# Design review: a two-helix minibinder on a response regulator

## The surface being covered

The target is a two-component system response regulator from the Microgenomates group, a signalling protein of the kind switched by phosphorylation. The patch covered by the binder is greasy in the middle, where a helix and a neighbouring loop offer phenylalanine, leucine and proline, and charged around the rim. Every verdict on binding here is a prediction drawn from a modelled interface, and the structures too are computed, not measured.

Target sequence: MSNKSILLVEDDEFLQQLYFELLSNEKFHVTASGDGTEALKLIESKNWDLILLDIMLPGLDGFQIVEKLEKTQKKKLNTIVYLTNLDGNDDDLKKLKKVRKFMIKSDMSPLEFVENVKKLLSK

Starting binder sequence: QSEIEEAEEIIEALIRFIERNWKQFFRAREEARRRGDSEEYEEFLAQLKEAFKGLFEAMREFREAILEEAEDQ

Predicted starting complex, target first:
Amino acid sequence: MSNKSILLVEDDEFLQQLYFELLSNEKFHVTASGDGTEALKLIESKNWDLILLDIMLPGLDGFQIVEKLEKTQKKKLNTIVYLTNLDGNDDDLKKLKKVRKFMIKSDMSPLEFVENVKKLLSK
Amino acid sequence: QSEIEEAEEIIEALIRFIERNWKQFFRAREEARRRGDSEEYEEFLAQLKEAFKGLFEAMREFREAILEEAEDQ
């Protein structure tokens, strides 16, 4: 049985609900947020096993969240995976590499999303 | 226990339905987003979202029923 905790940060209500239901069906403990400012507070409030972080968010965007964490809680970057549609230019590529990994939503089916999350948490 | 197995089968069937139709749905959603201003496209997208939200609600309800049954056992 999995005891893993996941913070899912996604502002599109449809995708948030899809990913939430898929991950909850795998028995992960999932908390969801659609706002970057709220998300930063949640990230700082406890230790998550995985943080799935969209970049385009109201409030603080995902890059801004990571910049703040770099200064104060750098260890948390090891649990952050960007979950995004963003096609990186050169500047975005540097920012994308500051976290554990990034995943592109348009490249993954729902089952591929679940499998990728399971691989990230299998240790 | 039989109810838990039935609920799990229904959830799996809903997930497979979503998986089979995901690429079509995602392409339609992205095309509608790019075209933006078409009332016909927005109505189509809203109907697709409503159908998928119905599936998501069903999945949540069956999952909660499974959790309640497991606690009783």
């Amino acid at each position: 049985m999995s005891n893993k905790s996941i913070l899912l940060v996604e502002d599109d209500e449809f995708l948030q609900q899809l990913y939430f239901e898929l991950l909850s069906n795998e028995k992960f403990h999932v908390t969801a947020s659609g706002d970057g400012t709220e998300a930063l507070k949640l990230i700082e409030s406890k230790n998550w096993d995985l943080i799935l972080l969209d970049i385009m968010l109201p409030g603080l965007d995902g890059f801004q969240i990571v910049e703040k964490l770099e200064k104060t809680q750098k260890k948390k970057l090891n649990t952050i995976v960007y979950l995004t549609n963003l096609d990186g230019n050169d500047d975005d590529l540097k920012k994308l590499k500051k976290v554990r990994k990034f995943m592109i939503k348009s490249d993954m089916s729902p089952l591929e999303f679940v499998e990728n999350v399971k691989k990230l948490l299998s240790k | 226990q039989s109810e838990i197995e039935e609920a799990e089968e229904i959830i799996e069937a809903l997930i497979r339905f979503i998986e089979r139709n995901w690429k079509q749905f995602f392409r339609a959603r992205e095309e509608a987003r790019r075209r933006g201003d078409s009332e016909e496209y927005e109505e189509f997208l809203a109907q697709l979202k409503e159908a998928f939200k119905g599936l998501f609600e069903a999945m949540r309800e069956f999952r909660e029923a499974i959790l309640e049954e497991a606690e009783d056992q």

On the target, F14, L15, L18 and L22 form the greasy strip, with P110 and L111 beside it. D12 and E21 supply negative charge, and M108 and S109 lie in the adjoining loop. The binder lays two helices across this patch. On helix 1, W22 sat against F14, L15, L18, S109 and P110 and hydrogen-bonded to the backbone of M108, while R29 formed a salt bridge with D12. On helix 2, K49, F52 and F56 all met F14.

## Helix 2 over F14, and the F26 site

Round 1 combined K49I, M59L and I66E. With these substitutions, predicted binding improved, and all three were carried forward. K49 had touched only F14; I49 reached F14, Q17 and L18. M59 gave up its contact with E21 on becoming leucine, and position 66 faced no target residue before or after. The whole pose also shifted, bringing K23 onto D107 and M108. A plausible reason for the gain is that isoleucine suits the greasy strip better than a charged lysine, though the three changes were not separated.

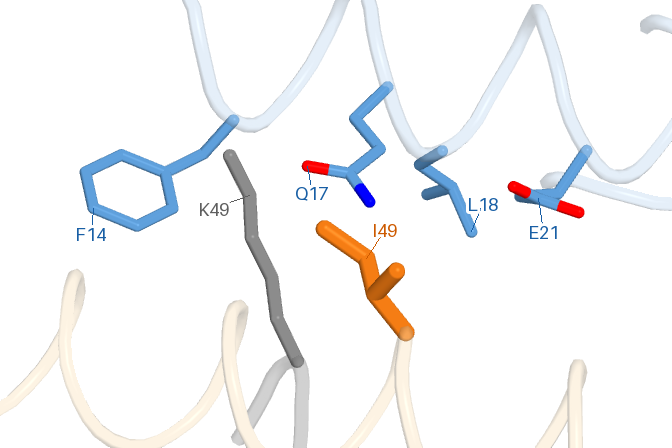
K49I on the binder, with the old side chain in gray, the new one in orange and target residues F14, Q17, L18 and E21 in blue. The close-ups each come from a single predicted structure, whose polar contacts are dashed; the text counts only contacts that most of the models share.

Round 2 took that running best and added E19V and F26Y. The variant was dropped: it was predicted to bind far worse. E19 had hydrogen-bonded to S109 and to the backbone of L111, and F26 had rested among L15, N85, K105 and S106. The model could not place the new side chains reliably. Valine cannot replace the hydrogen bonds of E19, which probably hurt, but the share owed to F26Y is unknown.

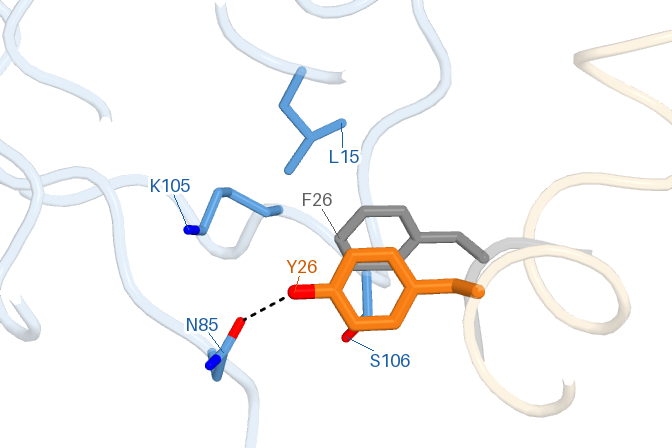
F26Y on the binder, beside target residues L15, N85, K105 and S106.

Round 3 paired F26W with E30D. Scored against the running best, the variant was judged worse in predicted binding, and it was set aside. E30 had hydrogen-bonded to N85 on the target, despite lying near the like-charged D12. No trustworthy position emerged for either new residue. Tryptophan is bulkier than phenylalanine and aspartate shorter than glutamate, so either change may have disturbed the fit.

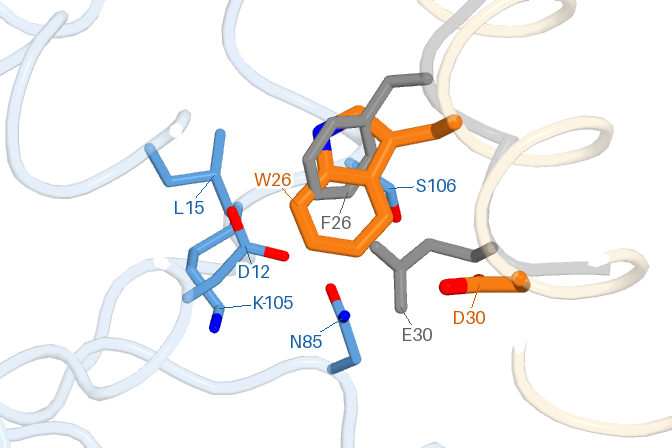
F26W and E30D on the binder, with target residues D12, L15, N85, K105 and S106.

## The D12 and N85 edge

Round 4 tried E30D again, now with E42I and R60E. With this set, predicted binding weakened greatly, and the running best stood. E42 had lain against F14, and R60 had only a light touch on N25 and K27. The new contacts could not be modelled with confidence. Putting a greasy isoleucine at 42 did not bring a predicted benefit, and the contacts do not show which change did the damage.

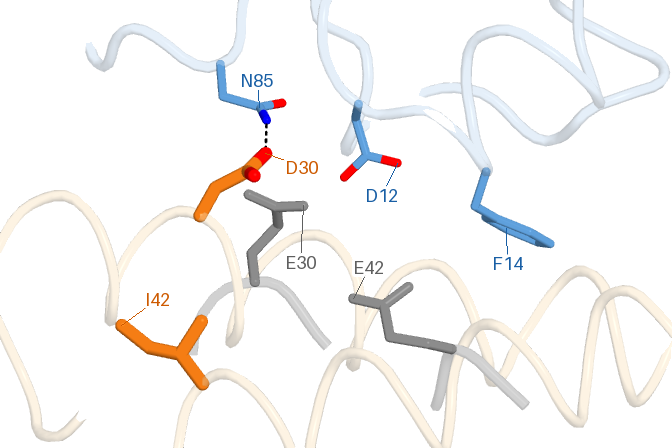
E30D and E42I on the binder, near target residues D12, F14 and N85.

Round 5 changed R29M and E30Y together. The variant was dropped, predicted to bind worse. M29 moved onto F14 and lost the salt bridge R29 had made with D12; Y30 lost the hydrogen bond to N85 and merely grazed D12. Elsewhere, W22 gained a hydrogen bond to the backbone of K105, and K23 exchanged its earlier contacts with D107 and M108 for a salt bridge with D107. The likeliest cost is the missing positive charge opposite D12.

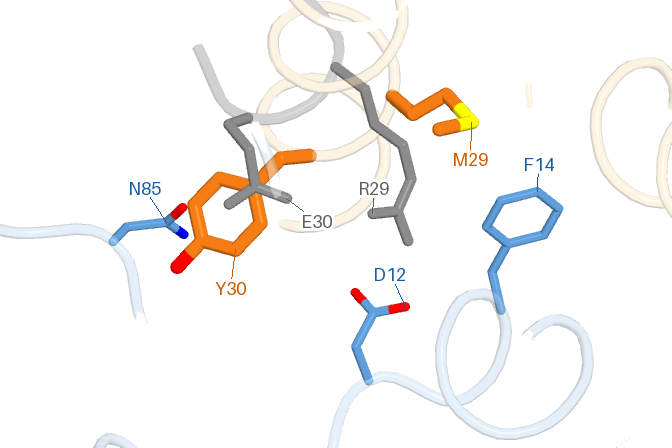
R29M and E30Y on the binder, with target residues D12, F14 and N85.

## The greasy strip and the S109 loop

Round 6 brought E19M, I49V and F56Y. Scored against the running best, this variant was judged far worse in predicted binding, and was not kept. E19 had held S109 and the backbone of L111, I49 had covered F14, Q17 and L18, and F56 had met L22 and N25. The replacements had no dependable modelled position. Like valine before it, methionine lacks the charged acid group of E19, a probable part of the loss.

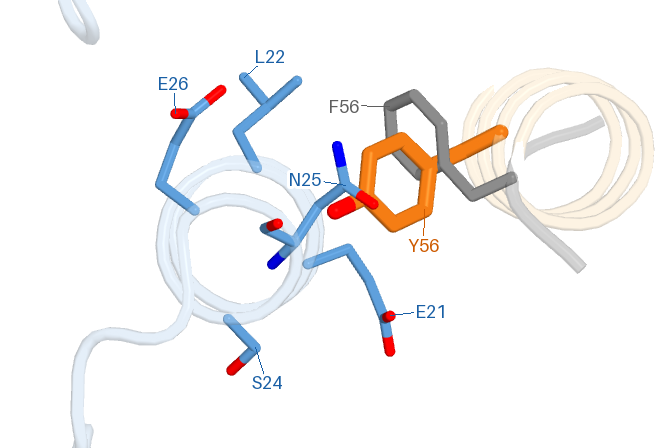
F56Y on the binder, near target residues E21, L22, S24, N25 and E26.

Round 7 joined R33T, I49W and R60L. With them, predicted binding weakened, and the running best was unchanged. R33 had formed a salt bridge with D12, which an uncharged threonine cannot do; that may account for some of the loss. I49W stayed greasy but added much bulk over F14, Q17 and L18. The new arrangement was not modelled confidently, so the shares remain open.

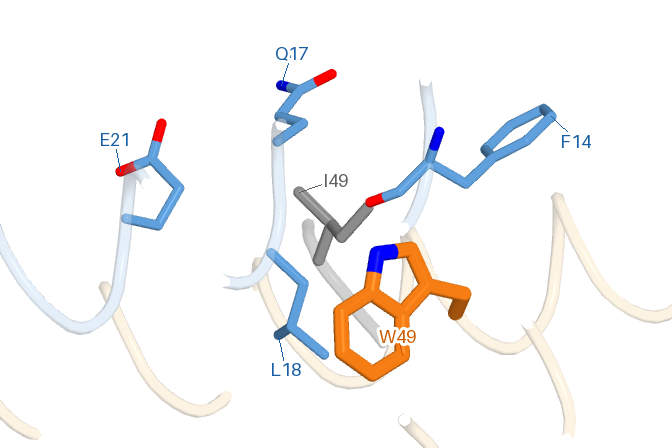
I49W on the binder, over target residues F14, Q17, L18 and E21.

Round 8 put together K23D, A46R and I49G. This variant was dropped, with worse predicted binding. K23 had bonded to the backbone of D107 and formed a salt bridge with E112, A46 had touched F14, and I49 had covered the greasy strip. The new contacts were unclear. Glycine has no side chain to offer F14, Q17 and L18, a likely contributor to the loss.

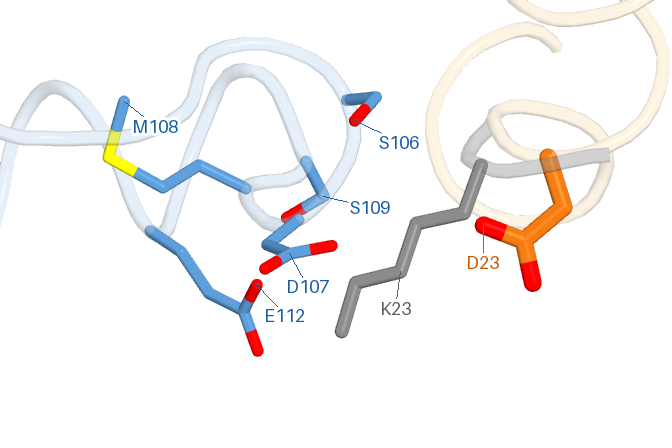
K23D on the binder, facing target residues S106, D107, M108, S109 and E112.

Round 9 tested E19D, K23E and L45A. Scored against the running best, the variant was judged better in predicted binding, so all three substitutions were carried forward. D19 kept the hydrogen bonds to S109 and the backbone of L111. A45 still touched F14 with a smaller side chain, while W22 and F25 both gained contact with F14. E23, however, gave up the lysine's contacts and sat near the like-charged D107. The contacts therefore do not explain K23E; the gain belongs to the set.

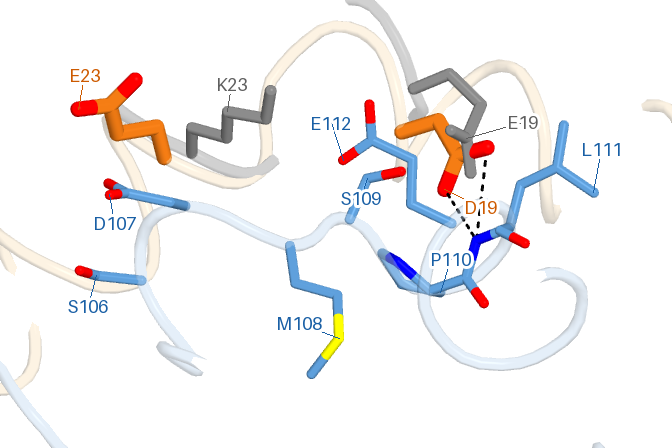
E19D and K23E on the binder, with target residues S106, D107, M108, S109, P110, L111 and E112.

## Between D12 and E21

Round 10 changed R29L, A45L and K53R. With these, predicted binding weakened greatly, and none was kept. R29 had both paired with D12 and touched F14, A45 had met F14, and K53 had lain against E21. No reliable new contacts were available. Leucine cannot pair with D12, the same shortfall as methionine at this position, though restoring the larger L45 may also have mattered.

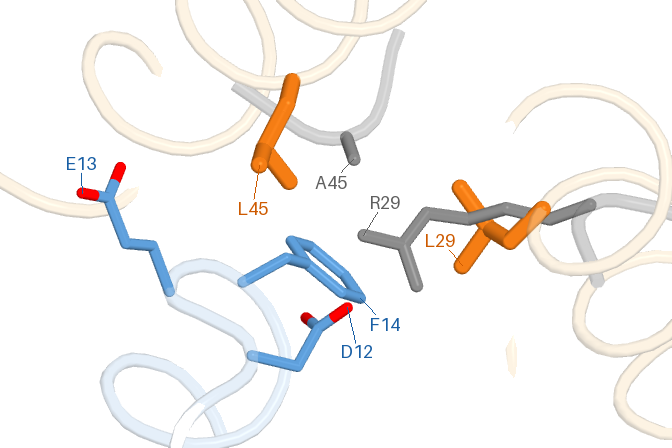
R29L and A45L on the binder, near target residues D12, E13 and F14.

Round 11 combined F26A, A45Q and K53S. The variant was dropped, predicted to bind far worse. F26 had still been resting against L15, N85, K105 and S106, and alanine offers no aromatic ring to cover them, a probable cost. A45Q put a larger polar group near F14, and K53S removed a positive charge near E21. The modelled placement was too uncertain to divide the blame.

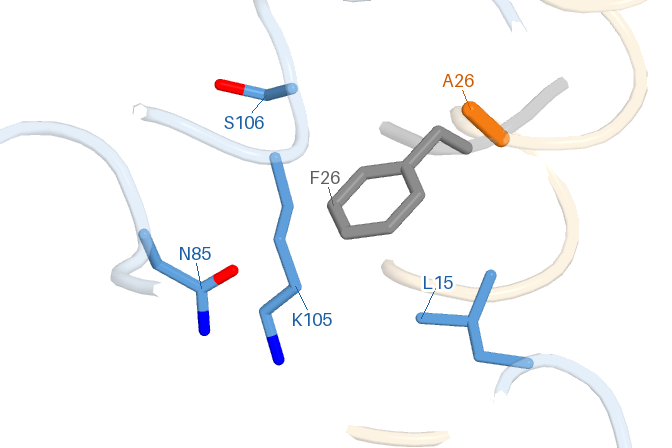
F26A on the binder, beside target residues L15, N85, K105 and S106.

## Beside L18 and P110

Round 12 paired I18L with F52Y. Scored against the running best, the variant was judged far better in predicted binding, and both substitutions were carried forward. I18 had touched P110, and L18 on the binder touched nothing steadily; Y52 kept the contact with the target's L18 and added P110. K53 gained a salt bridge with E21, and the backbone of F56 a hydrogen bond to N25. Against that, D19 lost its bond to the L111 backbone and W22 its bond to the K105 backbone. Tyrosine's aromatic ring plausibly suits the leucine and proline, but I18L was never tested apart from it.

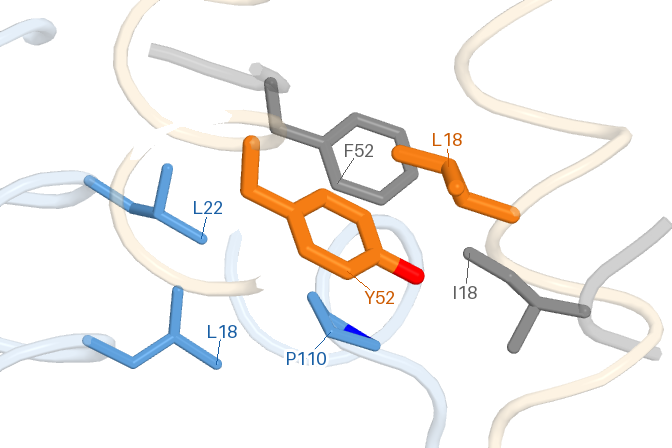
I18L and F52Y on the binder, with target residues L18, L22 and P110.

Round 13 introduced I11A, F25V and A46R. With this set, predicted binding weakened greatly, and the running best stayed. F25 had lain against F14, whereas positions 11 and 46 had no steady contact with the target. The new side chains could not be placed with confidence. Valine is smaller and not aromatic, so thinner cover of F14 is a reasonable suspicion, not a proven cause.

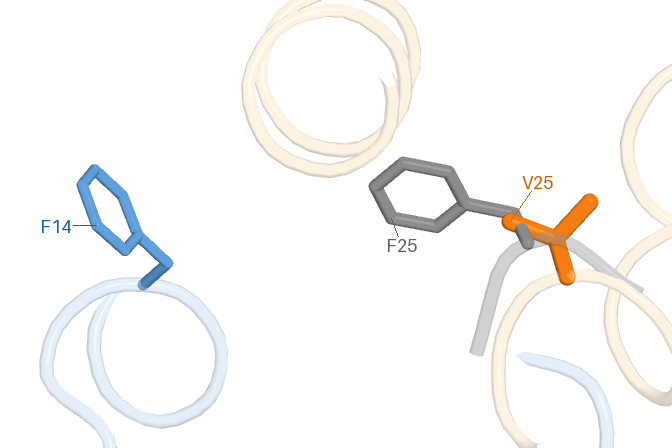
F25V on the binder, facing target residue F14.

## Outer helix 2 and the N25 corner

Round 14 changed E42K and A70E. The variant was dropped, predicted to bind far worse. Neither position touched the target before or after substitution, so the contacts give no reason for so large a fall.

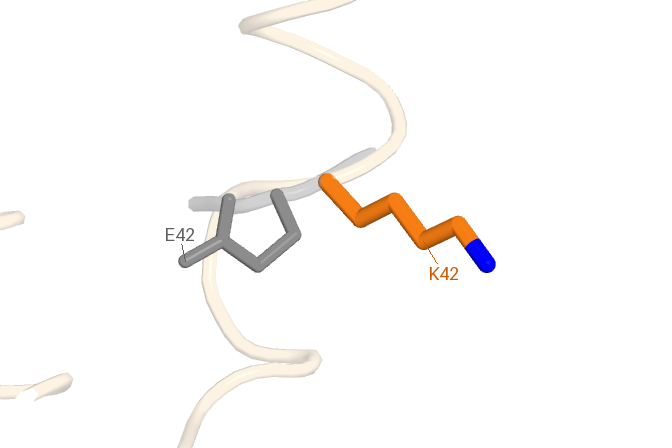
E42K on the binder, with no target residue close enough to be drawn.

Round 15 combined F26S, K53M and R60L. Scored against the running best, it was judged far worse in predicted binding and was discarded. K53 had paired with E21, and R60 had hydrogen-bonded to N25 and its backbone while lying along K27. The replacements had no settled modelled position. Methionine is uncharged and cannot keep the salt bridge with E21, one likely loss among three changes.

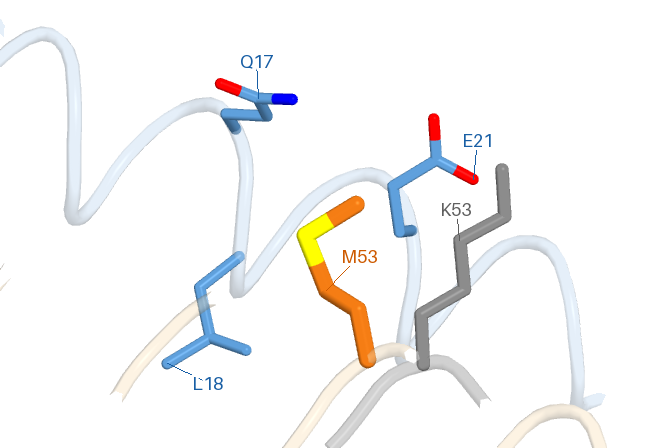
K53M on the binder, near target residues Q17, L18 and E21.

Round 16 tried W22K, I49K and R60Q. With these, predicted binding weakened greatly, and all three were rejected. W22 had still covered F14, L15, L18, S109 and P110 and bonded to the backbone of M108; I49 had covered F14, Q17 and L18. The new contacts were not resolved. Two charged lysines in place of greasy side chains probably suited this strip poorly.

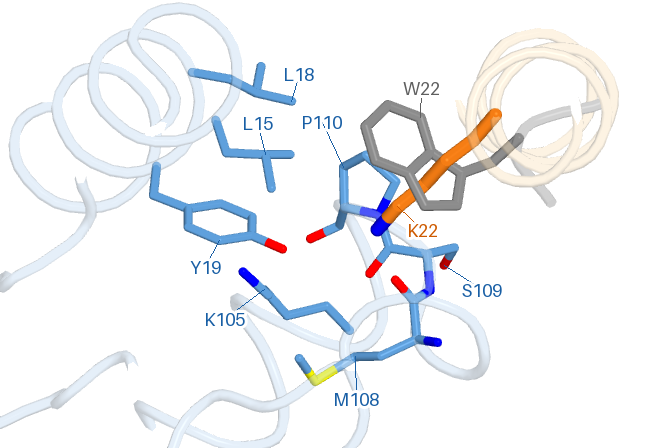
W22K on the binder, with target residues L15, L18, Y19, K105, M108, S109 and P110.

The overall best was therefore the round 12 design, predicted to bind far better than the start.

Final binder sequence: QSEIEEAEEIIEALIRFLDRNWEQFFRAREEARRRGDSEEYEEFAAQLIEAYKGLFEALREFREAELEEAEDQ

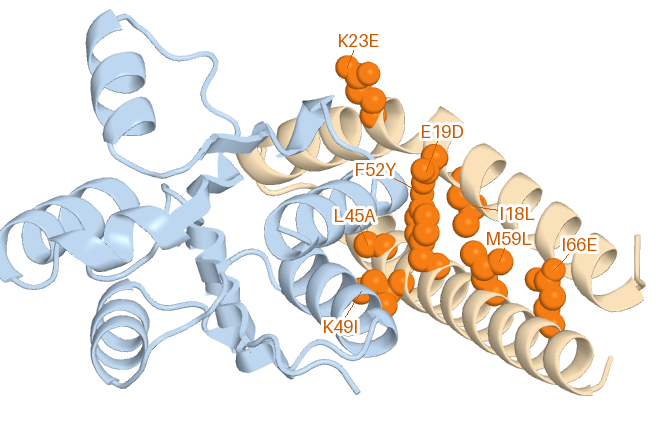
The whole final complex, with the target in pale blue, the binder in pale orange and the side chains that differ from the start as orange spheres.

## What this target wants from a binder

No substitution was tested alone, so these lessons are what the predictions favor, not proof about single residues.

Over F14, L15, L18 and P110, they favor broad greasy or aromatic cover: W22 and F25 on helix 1, with I49 and Y52 on helix 2. At 49, every set that replaced isoleucine with valine, tryptophan, glycine or lysine fell back. At 45, small alanine came in with a gain, and sets with leucine or glutamine there lost. F26 is best left alone: tyrosine, tryptophan, alanine and serine all appeared in losing sets.

Around the rim, they favor matched charge: R29 and R33 toward D12, and K53 toward E21. Charge alone may not suffice, since K53R also sat in a losing set. R60 is worth keeping by N25, and an acid at 19 by S109, where aspartate came in with a gain and valine and methionine with losses.

Position 23 is unsettled, as glutamate came with a gain and aspartate with a loss. Avoid stripping charge that faces D12 or E21, placing lysine over the greasy strip, and assuming that positions without contacts, such as 42, are free to change.